# Substitutions in a nanobody against UPF0342 protein BT9727_0768

The target was UPF0342 protein BT9727_0768 from Bacillus thuringiensis subsp. konkukian.

Target sequence: MTKNIHDVAYELQKAIAENDDFKTLKESYAAVQADAASKNLFDEFRTMQLSLQQKMMQGQEITEEDNQQAQEVVVRIQQDAKITKLMETEQRLNVVIGDVNKIIMKPLEELYSAQQQA

Starting nanobody, numbered sequentially: QGQLVESGGGLVQPGGSLRLSCADAGSLFIFFNSGWYRQAPGKERELVARIDLLGRTDYADFVKGRFTISRDNAKSTLYLQMNSLKPEDTAMYYCAKYFGNPFDPAGAYWGQGTRVTVSA

The predicted pose of the binder on its target:
Amino acid sequence: MTKNIHDVAYELQKAIAENDDFKTLKESYAAVQADAASKNLFDEFRTMQLSLQQKMMQGQEITEEDNQQAQEVVVRIQQDAKITKLMETEQRLNVVIGDVNKIIMKPLEELYSAQQQA
Amino acid sequence: QGQLVESGGGLVQPGGSLRLSCADAGSLFIFFNSGWYRQAPGKERELVARIDLLGRTDYADFVKGRFTISRDNAKSTLYLQMNSLKPEDTAMYYCAKYFGNPFDPAGAYWGQGTRVTVSA
Repeated sequence: MTKNIHDVAYELQKAIAENDDFKTLKESYAAVQADAASKNLFDEFRTMQLSLQQKMMQGQEITEEDNQQAQEVVVRIQQDAKITKLMETEQRLNVVIGDVNKIIMKPLEELYSAQQQA
Repeated sequence: QGQLVESGGGLVQPGGSLRLSCADAGSLFIFFNSGWYRQAPGKERELVARIDLLGRTDYADFVKGRFTISRDNAKSTLYLQMNSLKPEDTAMYYCAKYFGNPFDPAGAYWGQGTRVTVSA
């Protein structure tokens, strides 16, 4: 029996696009983008997040100044209802995508399960 | 670069309790999502509990109500309080930190693990 794997992947894409958590994510994102204060804060958060991620990937030390700056940004994020709603929906969608990925990888994991897991 | 170090594992009787700790030496739990995973011999690594940078928690169905995840950002330490332990909870327990964006996955940092044994 043959199913075209790419056709099935596009069906999955459509299911993700129709997922309630994805729809909520879109709404939450739009709410942040529509508010200048929230948008600027979220952009600051994302920029700092990427900068710190790059330092860690390059083996650079995370300094006390980095920690203080990160703490200050997170406190402001925690006080912004639009951003915290957006982050909640991102987390829920992450669970959904993680579950899908585990399903997709199951055949390979079963084939190699006696040797290792990453 | 930070290292995640788990501790608090051990041998416990069914119905007992353990508290796992994961210390992140000199690094940024406040900016990461964090979680506990476990792997029993011959089984896949599976999520136990996670906590986002806002303090919101999520639990696997099999551990809800028995385990509580928490984080002390000032000490860069993640905790897992495990109560009412069962023999099927026997596993190596790992902590991890990662960014929580489902469309831009970053690599996760993993600890070396701490062993939990629940003897029948």

All structures and binding changes described here were predicted, not measured.

## Round 1: Y109W

Binder Y109, in CDR3, rested against target M56. Once Y109W was in the sequence, predicted affinity was lower, and the starting design remained the baseline. The variant could not be placed reliably on the target, leaving the cause unknown.

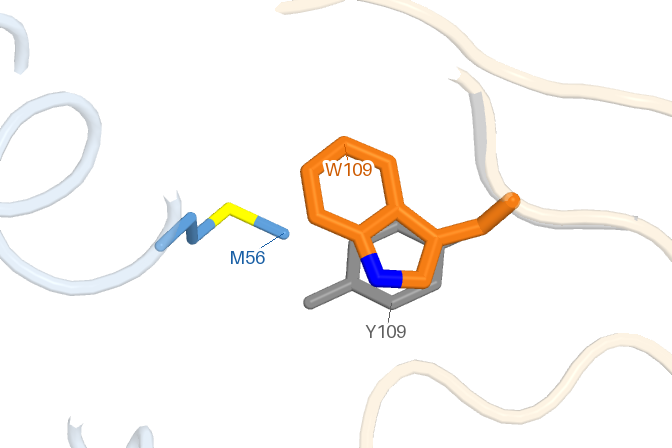
Y109W near target M56, with the old binder overlaid on the new pose (old side chain gray, new orange, target residues blue). Dashes in these pictures mark polar contacts in a single prediction; a bond that most other predictions lack is treated as absent in the text.

## Round 2: G26F

G26, in CDR1, had no consistent target contact. What G26F did was leave predicted binding about as it was, so it was not kept. The modelled pose was too uncertain to show whether the ring found a partner.

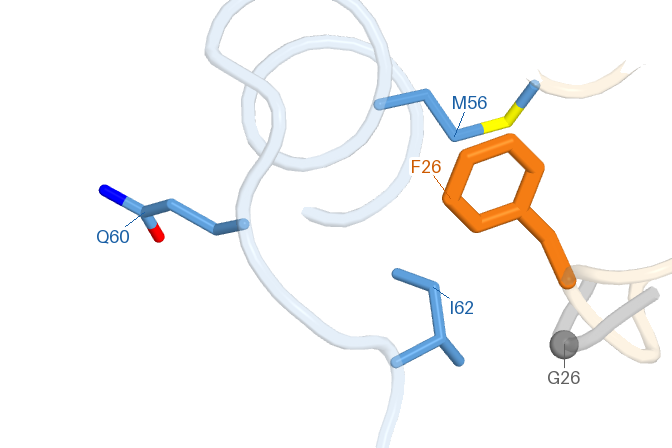
G26F near target M56, Q60 and I62, with the old binder overlaid on the new pose.

## Round 3: D58N+F99W

D58, in CDR2, grazed target Q91 and V95, while F99, in CDR3, lay against Q49 and Q53. Under D58N+F99W, the predicted interaction was slightly favoured, making this the baseline.

N58 had no stable contact, but W99 added target L52 and M56, and binder N101 met target R46. The larger ring plausibly covered more hydrophobic surface, although neither substitution was tested alone.

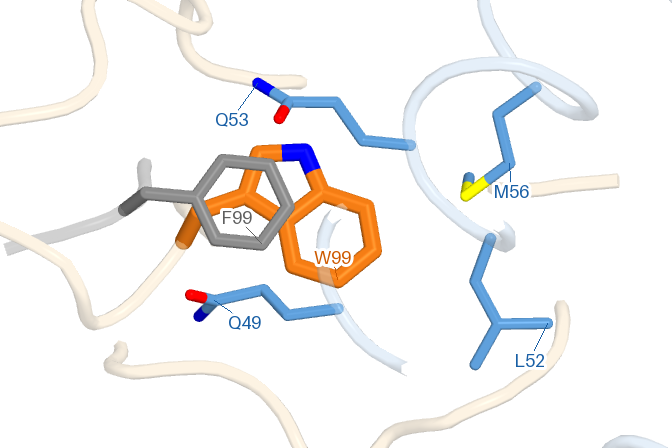
F99W with target Q49, L52, Q53 and M56.

## Round 4: R56H+P102H+D104N

R56, in CDR2, formed a salt bridge with target E88. In CDR3, P102 touched target E90 and N94, and D104 brushed Q53. With all three substitutions, predicted binding stayed roughly put, and the baseline stood.

H56 touched target T84 and E88, H102 hydrogen-bonded to Q91 and N94, and N104 made only glancing contact. The new bonds may have offset losing the salt bridge and W99's contact with target M56.

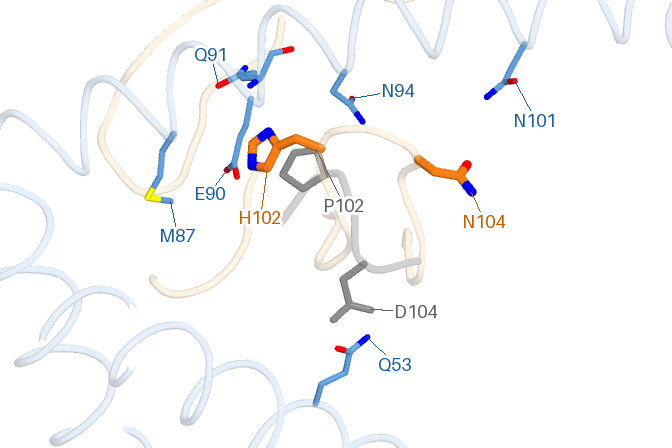
P102H+D104N with target Q53, E90, Q91 and N94.

## Round 5: I30V+D52N+P102T

I30, in CDR1, touched target Q71 and V74. D52, in CDR2, lacked a steady partner, and P102 met target E90 and N94. Once these substitutions were in, predicted affinity was far higher, and all were carried forward.

V30 added target A70, N52 hydrogen-bonded to E88 and Q91, and T102 had no lasting contact. Binder N101 gained a hydrogen bond to the target M87 backbone. A neutral amide probably suited acidic E88 better than aspartate did, but the contributions could not be separated.

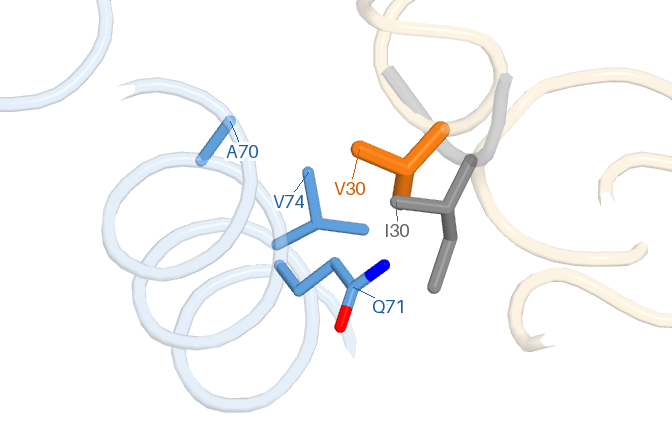
I30V with target A70, Q71 and V74.

## Round 6: G100F

G100, in CDR3, scarcely reached target Q49. What G100F did was greatly reduce predicted binding, and it was discarded.

F100 contacted target R46, M87 and Q91, but binder L28 lost packing against N67, and binder L54 against Q78. The loop may have needed glycine's small size or backbone freedom to seat its neighbours.

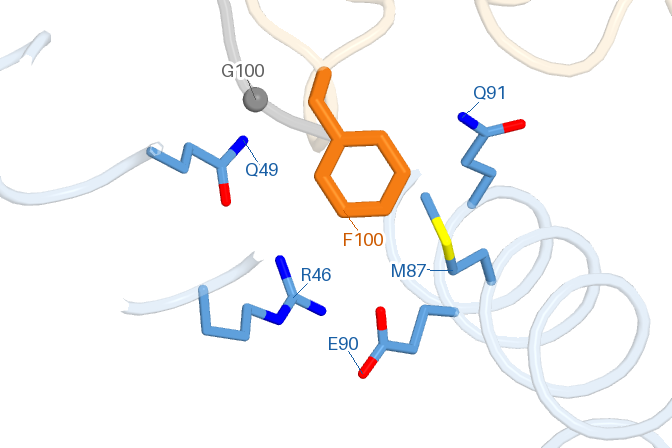
G100F with target R46, Q49, M87 and Q91.

## Round 7: R56S

Binder R56 now leaned on target E88 without a salt bridge. Under R56S, the modelled interaction was slightly favoured, and the variant became the baseline.

S56 hydrogen-bonded to E88, although binder L54 lost target Q78. A short polar side chain may have engaged the glutamate at less cost than immobilising a flexible arginine.

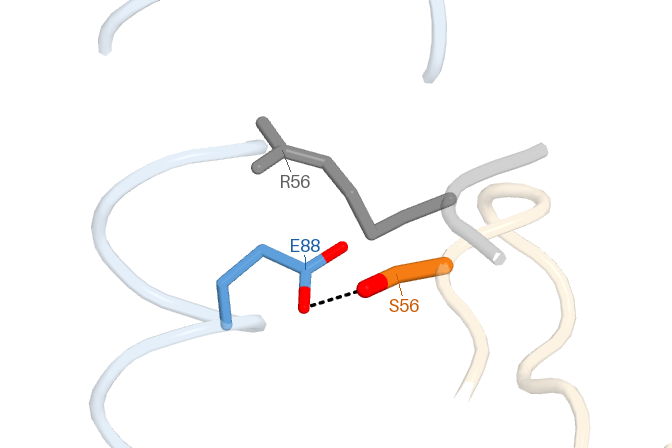
R56S with target E88.

## Round 8: L53I+Y98F+N101G

L53, in CDR2, touched target M87, and its backbone bonded to Q78. In CDR3, Y98 had no regular partner, while N101 hydrogen-bonded to target M87, E90, Q91 and N94. With these substitutions, predicted binding hardly moved, and the baseline was retained.

I53 added target F45, F98 remained unengaged, and G101 bonded through its backbone to Q91 and N94. Better packing may have balanced the lost side-chain hydrogen bonds.

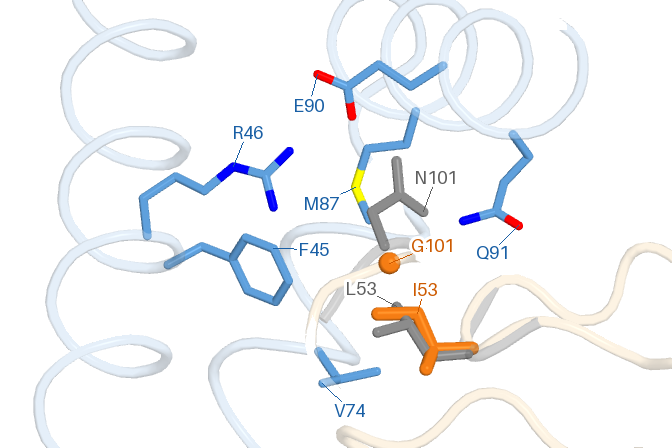
L53I+N101G with target F45, M87, E90 and Q91.

## Round 9: L54W

L54, in CDR2, sat against target T84, M87 and E88. Once L54W was in place, predicted affinity was essentially unchanged, so leucine stayed.

W54 added target Q78 and Q91 and a hydrogen bond to E88. However, binder N52 and L53 lost packing against Q91 and M87, suggesting that the ring partly took over its neighbours' contacts.

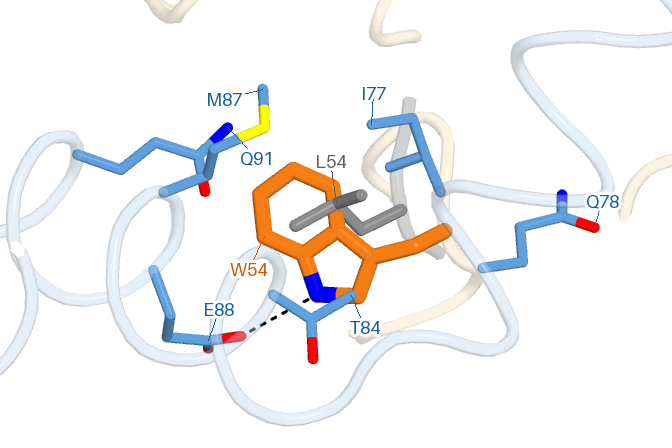
L54W with target Q78, T84, M87, E88 and Q91.

## Round 10: F31L+N101G

F31, in CDR1, nestled among target F45, M48, Q49, L52, A70 and V74, while binder N101 bonded to M87, E90, Q91 and N94. What the pair of substitutions did was slightly reduce predicted binding, and neither was kept.

L31 reached only target M48 and A70, and G101 kept just the backbone bond to N94. Either loss could have contributed, perhaps cushioned by a new salt bridge from binder E44 to target K106.

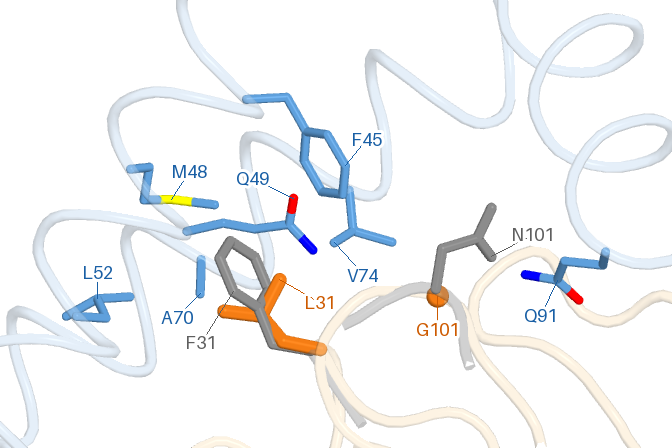
F31L+N101G with target F45, M48, L52, A70 and Q91.

## Round 11: W99Y

Binder W99 spanned target Q49, L52, Q53 and M56. Under W99Y, the predicted interaction was strongly disfavoured, so tryptophan stayed.

Y99 held only Q53, the binder shifted, and its S27 and L28 lost target I62. The broad indole probably stabilised the pose. Because phenylalanine had served reasonably earlier, tyrosine's hydroxyl or the changed surroundings may also have mattered.

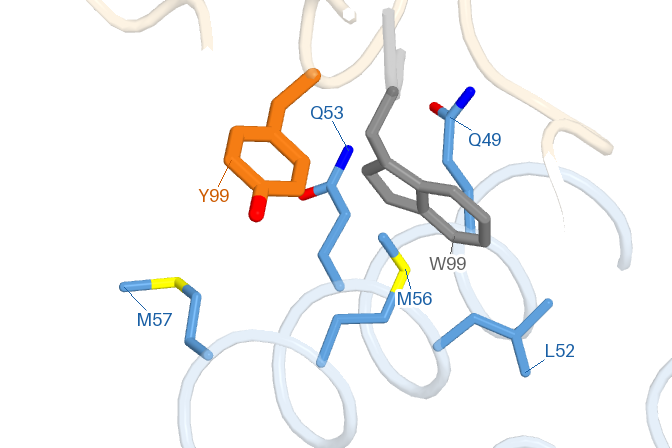
W99Y with target Q49, L52, Q53 and M56.

## Round 12: F31L+S34M+F103I

Binder F31 occupied its largely hydrophobic patch, S34 in CDR1 had no steady contact, and F103 in CDR3 touched target Q91. With these substitutions, predicted binding stayed about level, leaving the baseline intact.

L31 again reached only target M48 and A70, M34 found no partner, and I103 met N94 and V95. New salt bridges from framework E44 to target K102 and K106 may have compensated, despite the nearby like charge of E110.

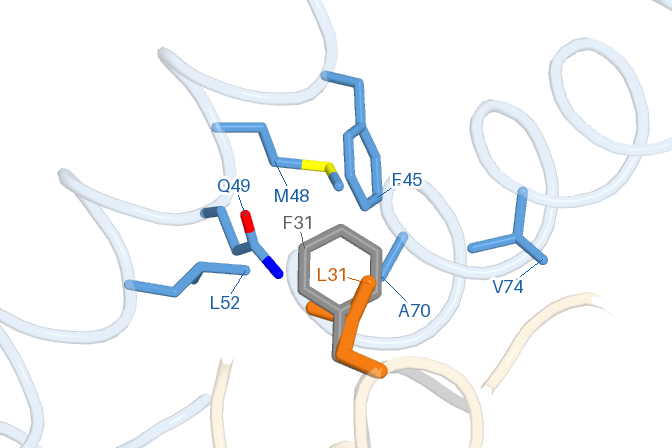
F31L with target F45, M48, Q49, L52, A70 and V74.

## Round 13: F31V+W99K

Binder F31 and W99 covered adjoining patches, sharing target Q49 and L52. Once F31V+W99K was introduced, predicted affinity was far lower, and the pair was dropped.

V31 retained packing against target M48, L52 and A70, while K99 merely skimmed Q53. Removing both rings probably cost hydrophobic coverage, though round 11 suggested that losing W99 alone could suffice.

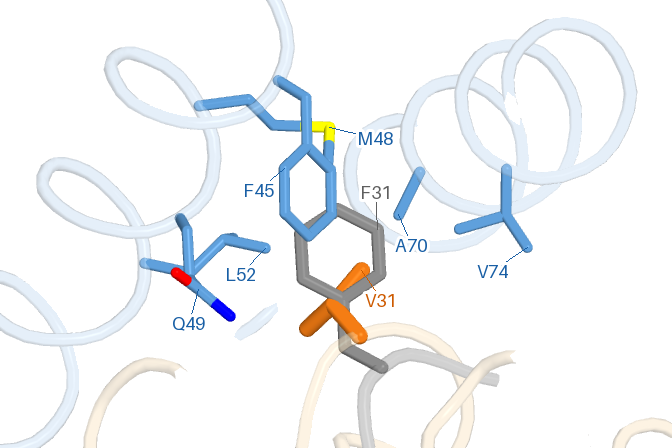
F31V with target F45, M48, Q49, L52, A70 and V74.

## Round 14: L53I

Binder L53 still touched target M87 and bonded to Q78. What L53I alone did was slightly boost predicted binding, and it entered the baseline.

I53 kept both contacts and added target F45, while binder L54 regained Q78. Branching nearer the backbone apparently fitted this hydrophobic surface better, a benefit perhaps masked in round 8.

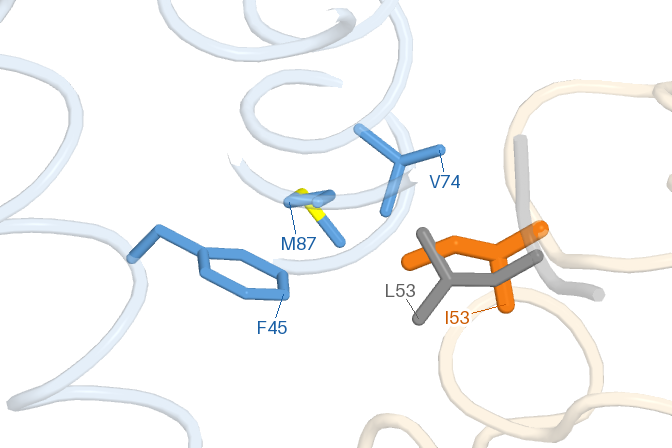
L53I with target F45, V74 and M87.

## Round 15: L54V

Binder L54 lay across target Q78, T84, M87 and E88. With L54V, predicted binding stayed roughly put, and the baseline was kept.

V54 retained only T84 and M87, and binder N52 lost its hydrogen bonds. New bonds elsewhere, including binder R50 to target N94, may have made up the difference.

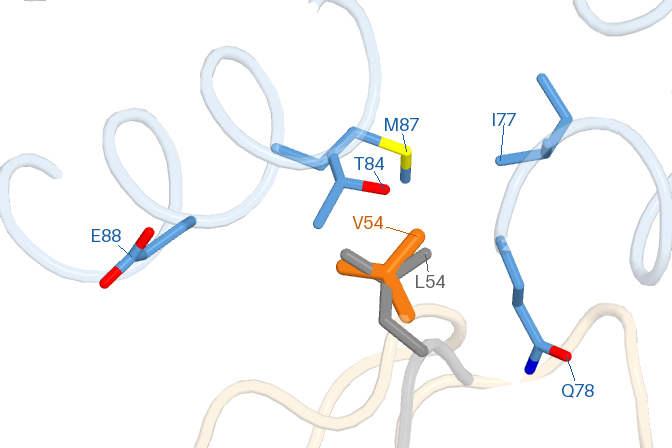
L54V with target Q78, T84, M87 and E88.

## I30V+D52N+L53I+R56S+D58N+F99W+P102T

The round 14 design was the best overall, with a confidently modelled interface and far better predicted binding than the start.

Final sequence: QGQLVESGGGLVQPGGSLRLSCADAGSLFVFFNSGWYRQAPGKERELVARINILGSTNYADFVKGRFTISRDNAKSTLYLQMNSLKPEDTAMYYCAKYWGNTFDPAGAYWGQGTRVTVSA

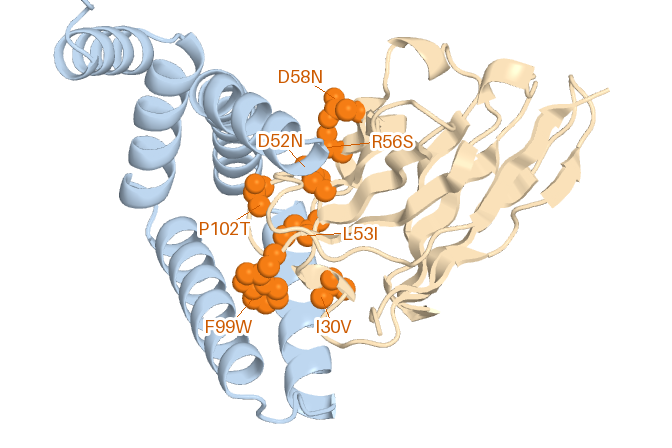
The final complex, with the target pale blue, the binder pale orange and substituted side chains as orange spheres.

Against this mostly helical site, the predictions favoured broad hydrophobic coverage: binder L28 against target L52 and I62, V30 against A70 and V74, and W99 along Q49 to M56. At binder position 31, phenylalanine covered more than leucine or valine, though its contribution was never isolated. Isoleucine at 53 suited target F45 and M87, while 54 accepted hydrophobic side chains of varied size.

Around target E88 to N94, the favoured designs carried neutral hydrogen-bonding side chains at binder N52, S56 and N101, with only the serine tested alone. The predictions argued most strongly against replacing W99 with tyrosine or putting a bulky ring at position 100, and less certainly against lysine at 99 or tryptophan at 109.